The target is an N-acetyltransferase domain-containing protein, or possibly one domain of it. The site is a patch of loops and strands with helices alongside, and the binder is a nanobody.

Target sequence: MIYTTSIKNITKDQLNGFFVGWPNPPSSEVHLKLLEKSSHVVLAIAQESKQVIGFITANSDDVLSAYIPFLEVLPAYQGQGIGKQLVKEMFNVLSDIYMIDLMCDEDLMGYYEKLGMQQAHGMIRRNYSKQSGL

Starting nanobody: EVQLVESGGGLVQPGGSLRLSCAASGSLDGINLKAWYRQAPGKGRELVAGIDSGGNTEYADSVKGRFTISRDNAKNTLYLQMNSLRPEDTAVYYCAFIRPGRSAAYTYAYWGQGTLVTVSS

The two are predicted to dock like this:
Amino acid sequence: MIYTTSIKNITKDQLNGFFVGWPNPPSSEVHLKLLEKSSHVVLAIAQESKQVIGFITANSDDVLSAYIPFLEVLPAYQGQGIGKQLVKEMFNVLSDIYMIDLMCDEDLMGYYEKLGMQQAHGMIRRNYSKQSGL
Amino acid sequence: EVQLVESGGGLVQPGGSLRLSCAASGSLDGINLKAWYRQAPGKGRELVAGIDSGGNTEYADSVKGRFTISRDNAKNTLYLQMNSLRPEDTAVYYCAFIRPGRSAAYTYAYWGQGTLVTVSS
């Protein structure tokens, strides 16, 4: 398993199977664009297939604040600590940033608390007609 | 667990109308969007119309002014009134009830079986 902070040599053909369960998910082309437009990215890449098997993104002003909107590991690779390592690598990337915020489902709150995060309140809004990124 | 059953599809001539119904059963806790999607042969699935928990509606540009989404919360039923139907509206129409994950990477959707709408002379 290789972890990288660079998307320089990543092609859409390496981005398969993400956005699991989404009614109208982005294509691999749109997924690559999402990575390119993110302030920071960490990828987990399987050495044998060269497929991206997990990713995390952050958007940041690179002065005070960052938000982590995406963390996903492909179903076949879950339960192996890859998500935890992706978060750890991203926290290293954001080590100079004051605010590092995210939203998570209730079953992940304990996980993030062990990493030094504190529970807070938030609001979400989804513009469902734009789920595919087009 | 949410179970969805669509009805009301069929064959209709251009310019005609159909009304689709979606009956829901089970717990609807956390459902943020009740929506109709469609999938034409050889194409991806697209959002046709949605109504959120606050009652706000949204429509695909291709159906605005012709389709109307509505709901009956007492009967747990979602409707799609389709007027001025065109051949390009031909698709399998799916009812979906969506619970968003707190993380943007996760979306939990319940789907009906689909109902075929064919618009042809």
């Amino acid at each position: 398993m290789i972890y990288t902070t660079s998307i320089k040599n990543i092609t859409k053909d390496q981005l398969n199977g993400f956005f699991v369960g989404w009614p109208n998910p982005p294509s691999s082309e749109v997924h690559l664009k999402l990575l390119e437009k993110s302030s920071h990215v960490v990828l987990a890449i399987a050495q044998e297939s060269k497929q991206v098997i997990g990713f995390i993104t952050a958007n940041s002003d690179d002065v005070l604040s960052a938000y982590i909107p995406f963390l996903e590991v492909l179903p076949a690779y879950q339960g192996q600590g890859i998500g935890k390592q992706l978060v750890k690598e991203m926290f290293n990337v954001l080590s100079d940033i004051y605010m590092i915020d995210l939203m998570c489902d209730e079953d992940l709150m304990g996980y993030y608390e062990k990493l030094g995060m504190q529970q807070a309140h938030g609001m979400i809004r989804r513009n469902y007609s734009k789920q595919s990124g087009l | 667990e949410v179970q969805l059953v669509e009805s009301g599809g069929g064959l209709v001539q251009p310019g005609g109308s159909l009304r689709l119904s979606c009956a829901a059963s089970g717990s609807l806790d956390g459902i943020n969007l009740k929506a109709w999607y469609r999938q034409a042969p050889g194409k991806g699935r697209e959002l046709v119309a949605g109504i959120d928990s606050g009652g706000n509606t949204e429509y695909a540009d291709s159906v605005k002014g012709r389709f109307t989404i509505s709901r009956d919360n007492a009967k747990n039923t979602l409707y799609l009134q389709m007027n001025s139907l065109r051949p390009e509206d031909t698709a399998v129409y799916y009812c979906a009830f969506i619970r968003p994950g707190r993380s943007a990477a996760y979306t939990y959707a319940y789907w009906g079986q689909g109902t075929l709408v064919t618009v042809s002379s």

All the structures and binding outcomes here come from computation, and none has been measured. Numbering runs sequentially along each chain, so these are not standard antibody numbers.

At the start, the nanobody's framework residues Tyr37, Arg45 and Trp111 gather around target Pro23, while its Asn32, Leu33 and Leu47 meet target Tyr128. Its CDR3 loop touches both of those residues and reaches on to target Phe70, Asp105 and Arg126.

Round 1 combines Asn32 to Asp in CDR1 with Ile98 to Leu and Tyr108 to Phe in CDR3, and the modeled complex is destabilized. Asp32 and Leu98 keep their predecessors' contacts, but Phe108 lacks the hydroxyl that hydrogen bonded to target Asp105. Binder Thr107 also slips off target Pro23. The missing hydroxyl is a plausible culprit, though the three mutations can't be separated.

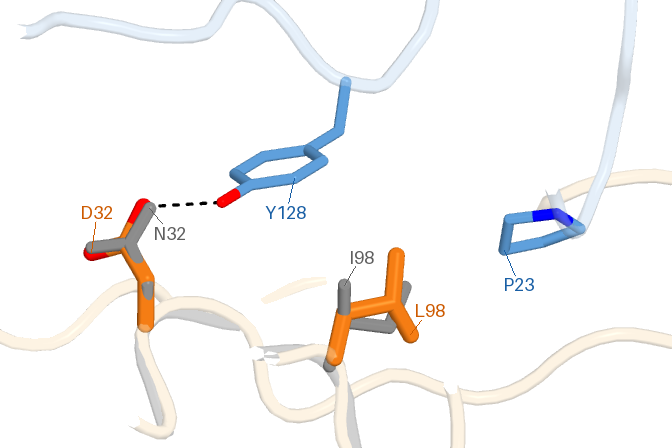
Ile98 to Leu and Asn32 to Asp near target Pro23 and Tyr128, with old side chains gray, new ones orange and target residues blue. In every panel, a dashed line is a polar contact in that particular model; the text counts only contacts that most of the models share.

If the binder takes on Arg102 to Met in CDR3, as in round 2, its engagement will likely be impaired. Arginine packs against target Met103, Cys104 and Asp105, and its backbone hydrogen bonds to that aspartate. Methionine keeps the packing and adds target Ile124 but loses the bond, and binder Thr107 again leaves target Pro23. The extra hydrophobic contact apparently doesn't cover those losses.

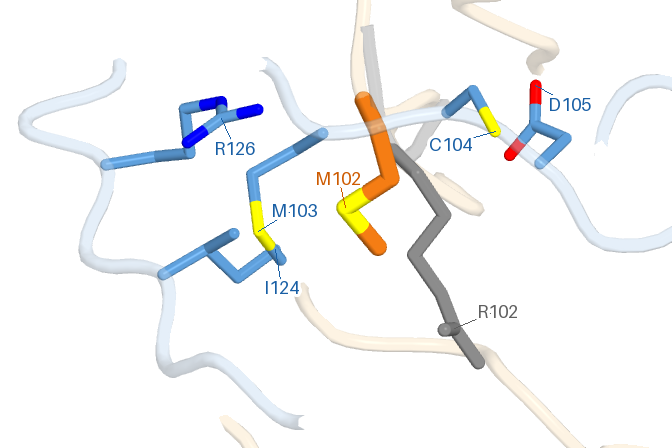
Arg102 to Met beside target Met103, Cys104, Asp105, Ile124 and Arg126.

Were the binder to take on Thr107 to Arg, round 3's mutation, the predicted result would be a large loss of binding. This CDR3 threonine rests on target Trp22 and Pro23, whereas the arginine variant can't be placed with confidence. A long, charged side chain may be hard to accommodate against those rings.

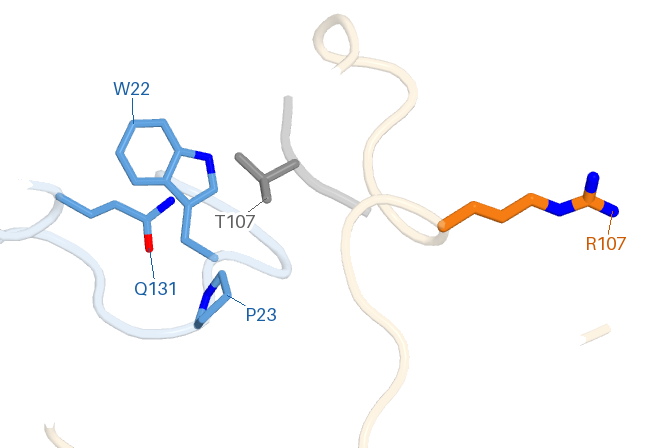
Thr107 to Arg, overlaid on the earlier pose, with target Trp22, Pro23 and Gln131.

In round 4, the CDR3 mutations Ser103 to Tyr, Ala105 to Phe and Tyr106 to Ala sharply reduce predicted affinity. Beforehand, Ser103 and Tyr106 only graze the target, and Ala105 makes a backbone hydrogen bond to target Trp22. Afterward there is no reliable pose. Two new aromatic rings could crowd the loop, but removing the tyrosine might matter too.

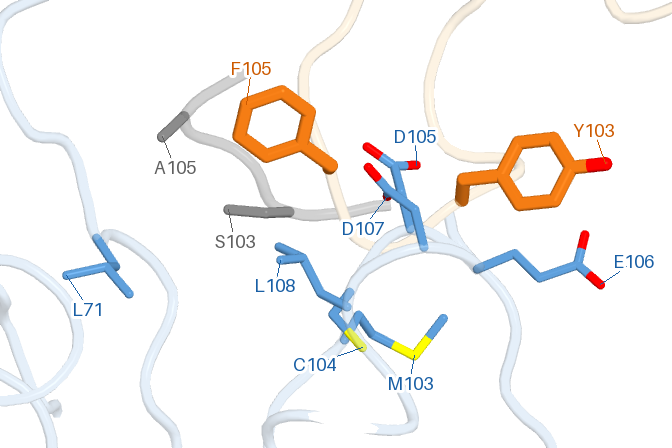
Ala105 to Phe and Ser103 to Tyr, overlaid on the earlier pose, with target Leu71 and the stretch from Met103 to Leu108.

Round 5 modifies CDR3 through Pro100 to Phe, Ala105 to Ser and Thr107 to Gln, and computed affinity holds about steady. Phe100 trades target Ile124 for Arg126 and Tyr128. Ser105 adds a hydrogen bond to the backbone of target Leu71, and Gln107 gives up target Pro23 while bonding to Gln131. Around target Tyr128, binder Asp52 and Glu58 gain contacts as Asn32 and Ile98 lose theirs. The exchanges seem to cancel, and the starting design remains the running best.

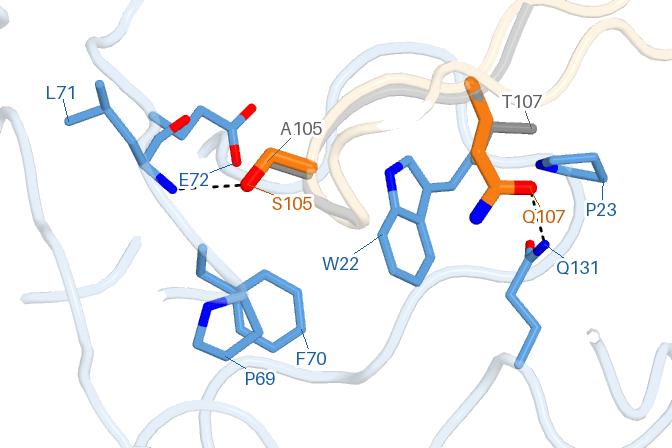
Thr107 to Gln and Ala105 to Ser among target Trp22, Pro23, Leu71 and Gln131.

Round 6 is Arg102 to Leu, and relative to the running best, predicted binding deteriorates. Leucine packs on target Met103, Cys104 and Ile124 but loses Asp105 altogether. Binder Ile98 also leaves target Tyr128, and Thr107 leaves target Pro23. As with methionine, a hydrophobic swap here on its own seems to loosen other parts of the loop.

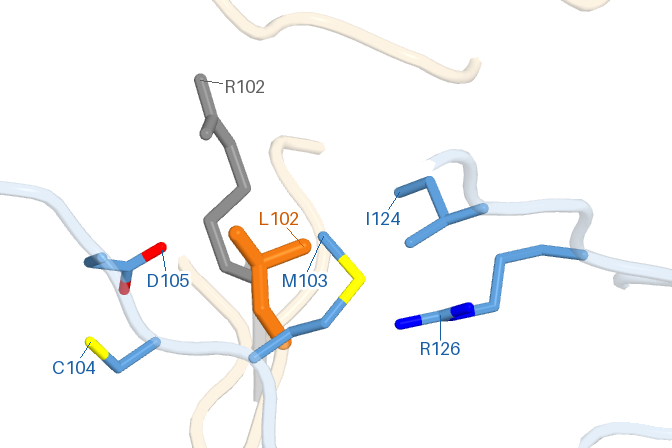
Arg102 to Leu beside target Met103, Cys104, Asp105, Ile124 and Arg126.

When Gly101 to Asp is modeled in round 7, the complex is strongly destabilized. This CDR3 glycine hydrogen bonds through its backbone to target Arg126, and with aspartate no dependable pose emerges. The loop may need glycine's backbone freedom, or the new charge may be repelled by target Asp105.

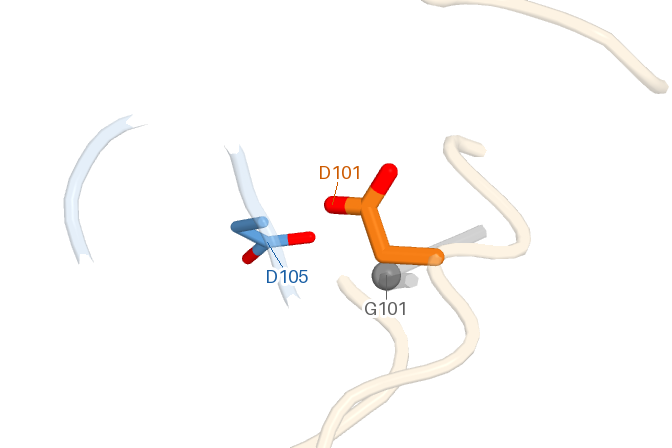
Gly101 to Asp near target Asp105.

With Ala105 to Leu in round 8, engagement will likely be impaired. Alanine's backbone bonds to target Trp22, while the leucine variant has no convincing placement. Since serine was tolerated in round 5, albeit with other mutations, size is the likely problem.

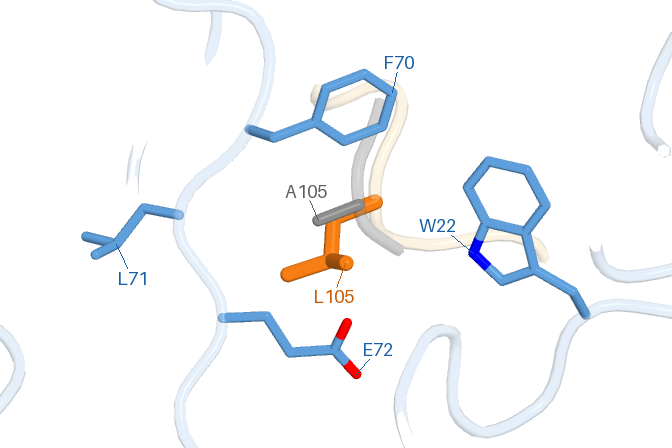
Ala105 to Leu among target Trp22, Phe70, Leu71 and Glu72.

Round 9's Ile98 to Ala would bring a large predicted loss of binding. Isoleucine spans target Pro23 and Tyr128, and the alanine variant's position is uncertain. A methyl group is probably too short to bridge those two rings.

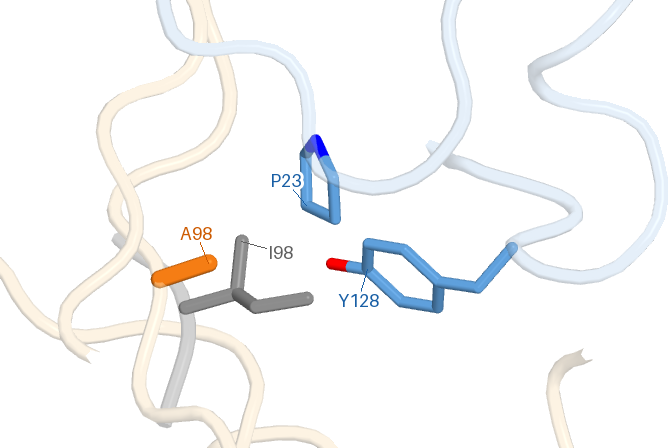
Ile98 to Ala with target Pro23 and Tyr128.

In round 10, Leu33 to Phe in CDR1, together with Arg102 to Met and Ser103 to Thr in CDR3, enhances predicted affinity. Phe33 packs on target Tyr128 as leucine did, and Met102 lies against target Met103, Cys104 and Ile124, away from Asp105. Where serine only brushed the surface, Thr103 packs on target Ile68, Pro69 and Leu102 and hydrogen bonds to the backbones of target Ile68 and Met103.

Elsewhere, binder Glu58 gains contacts with target Tyr128 as Asn32 loses its packing there. Binder Ala104 shifts from target Phe70 to Leu71, and Ala105 loses its bond to target Trp22. Threonine's pairing of a methyl and a hydroxyl is an attractive explanation, especially as Met102 alone did worse, but no variant isolates it. All three mutations enter the running best.

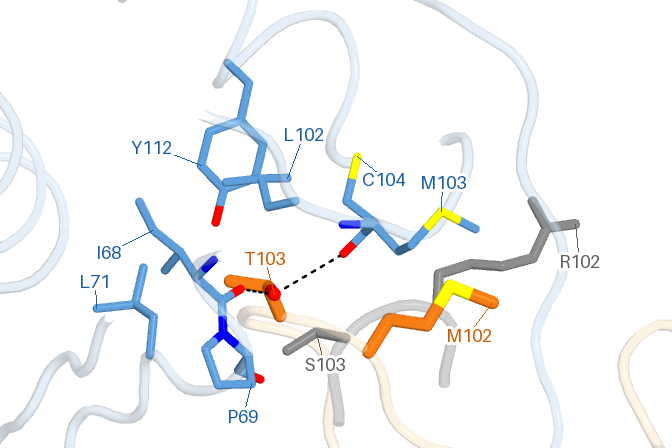
Ser103 to Thr and Arg102 to Met, with target Ile68, Pro69, Leu71, Leu102, Met103, Cys104 and Tyr112.

Round 11 modifies CDR3 through Ala104 to Glu, and computed affinity rises. Alanine touches target Leu71, whereas glutamate reaches a helix, packing on target Leu108 and hydrogen bonding to Tyr112. That reach and polar tip seem to outweigh binder Tyr106 losing contact with target Glu72. Glu104 is carried forward.

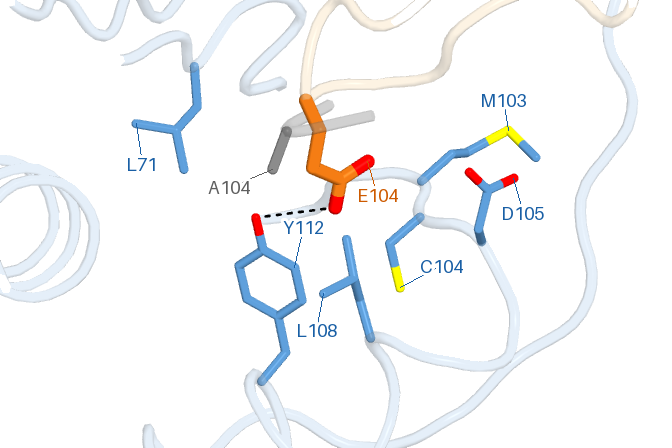
Ala104 to Glu with target Leu71, Leu108, Tyr112 and their neighbors.

Round 12 is Ile98 to Tyr, and predicted binding deteriorates sharply against the running best. Tyrosine still packs on target Pro23 and Tyr128 and adds a hydrogen bond to Gln131, while binder Glu58 loses one to target Ser129. Those contacts don't explain so large a drop. Taken with the alanine result, it suggests a narrow size preference.

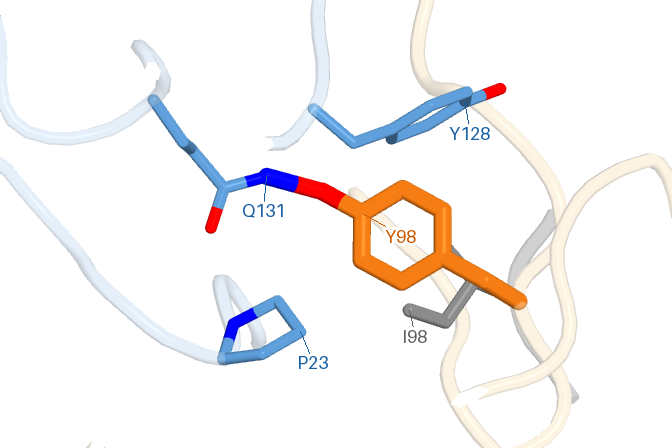
Ile98 to Tyr with target Pro23, Tyr128 and Gln131.

When Thr107 to Ser is modeled in round 13, the complex is essentially unaffected. Threonine now packs on target Gly21 and Trp22 and hydrogen bonds to the latter. Serine keeps the Trp22 packing and makes a backbone bond with target Val20. Binder Tyr106 regains target Glu72, while Pro100 loses target Ile124. The methyl looks dispensable, but with no clear gain, threonine stays.

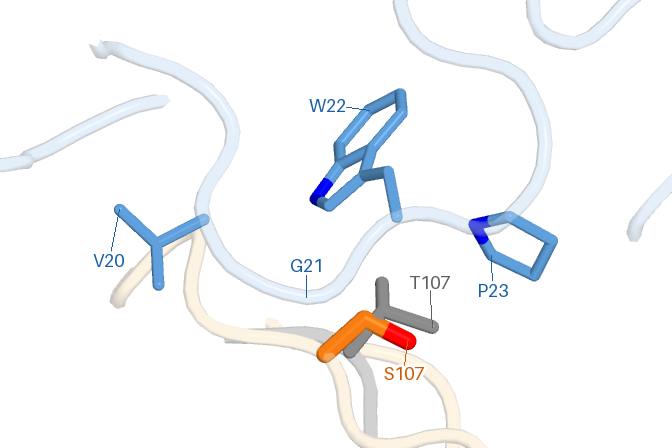
Thr107 to Ser beside target Val20, Gly21, Trp22 and Pro23.

If the binder takes on Thr103 to Glu in round 14, engagement will likely be severely impaired. Threonine nestles against target Ile68 through Leu71 and Leu102, with hydrogen bonds to the target's backbone. The glutamate variant finds no trustworthy pose, probably because this snug, largely nonpolar spot suits neither its length nor its charge.

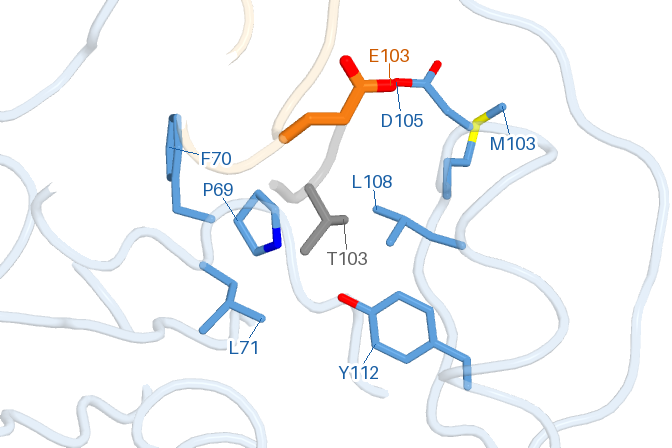
Thr103 to Glu, overlaid on the earlier pose, with target Pro69, Phe70, Leu71, Met103, Asp105, Leu108 and Tyr112.

Were the binder to take on Asp52 to Asn in CDR2, as in round 15, the predicted result would be improved binding. Neither residue touches the target consistently, so contacts don't explain it. Removing a negative charge may help indirectly, but that is a guess. Asn52 joins the running best.

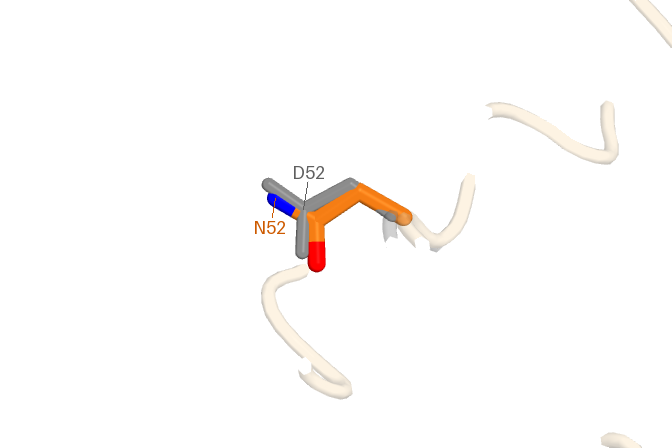
Asp52 to Asn, with no target residue close enough to draw.

In round 16, Ala105 to Ser is about neutral for predicted affinity. Both residues pack on target Glu72 and bond through their backbone to target Trp22, though serine loses alanine's backbone bond with target Leu71. A small side chain appears sufficient, and alanine stays.

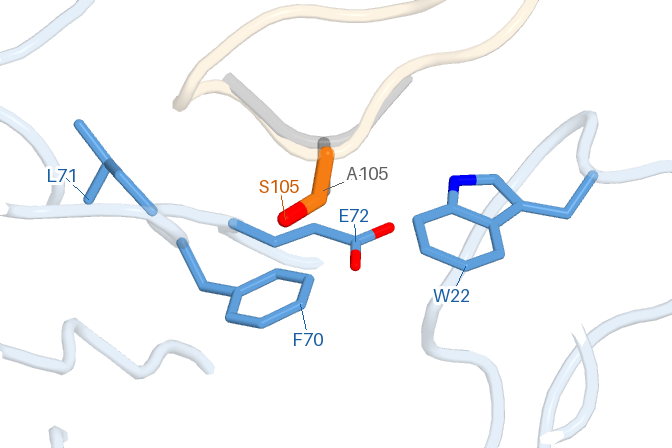
Ala105 to Ser among target Trp22, Phe70, Leu71 and Glu72.

The overall best is the round 15 design, carrying Leu33 to Phe, Asp52 to Asn, Arg102 to Met, Ser103 to Thr and Ala104 to Glu. Its predicted binding is far better than the starting design's, with moderate confidence in the modeled interface.

Final nanobody: EVQLVESGGGLVQPGGSLRLSCAASGSLDGINFKAWYRQAPGKGRELVAGINSGGNTEYADSVKGRFTISRDNAKNTLYLQMNSLRPEDTAVYYCAFIRPGMTEAYTYAYWGQGTLVTVSS

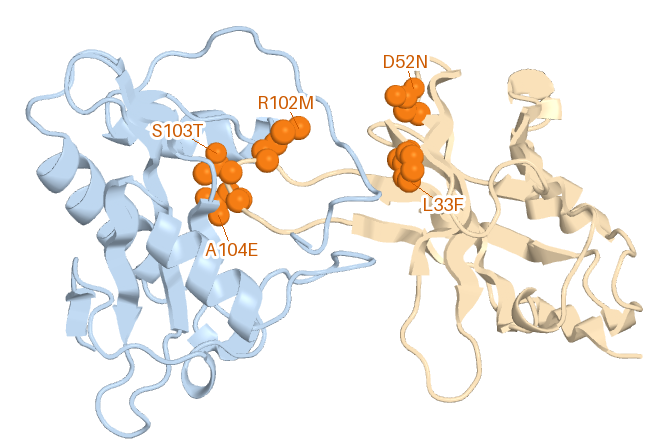
The whole final complex, with the target pale blue, the binder pale orange and side chains that differ from the start as orange spheres.

For this target, the predictions favor a binder that holds target Pro23 and Tyr128 with framework and CDR1 residues and bridges them with a medium aliphatic side chain, Ile98. Binder Glu58 adds hydrogen bonds at target Tyr128 and Ser129, and neutral Asn is preferred to Asp at binder position 52.

Along CDR3, they favor glycine at 101, a compact threonine at 103 against the target's backbone, and glutamate at 104 reaching target Tyr112. Small residues suit 105 and 107 beside target Trp22. In the final model, binder Arg99 also forms a salt bridge with target Asp105, and Tyr106 contacts target Val20, Glu72 and Gln78, though neither was tested alone.

The changes to avoid, by these predictions, are much smaller or larger residues at binder position 98, acids at 101 or 103, bulk at 105 and arginine at 107. A hydrophobic residue at 102 is disfavored on its own, and methionine comes out ahead there only alongside Phe33 and Thr103.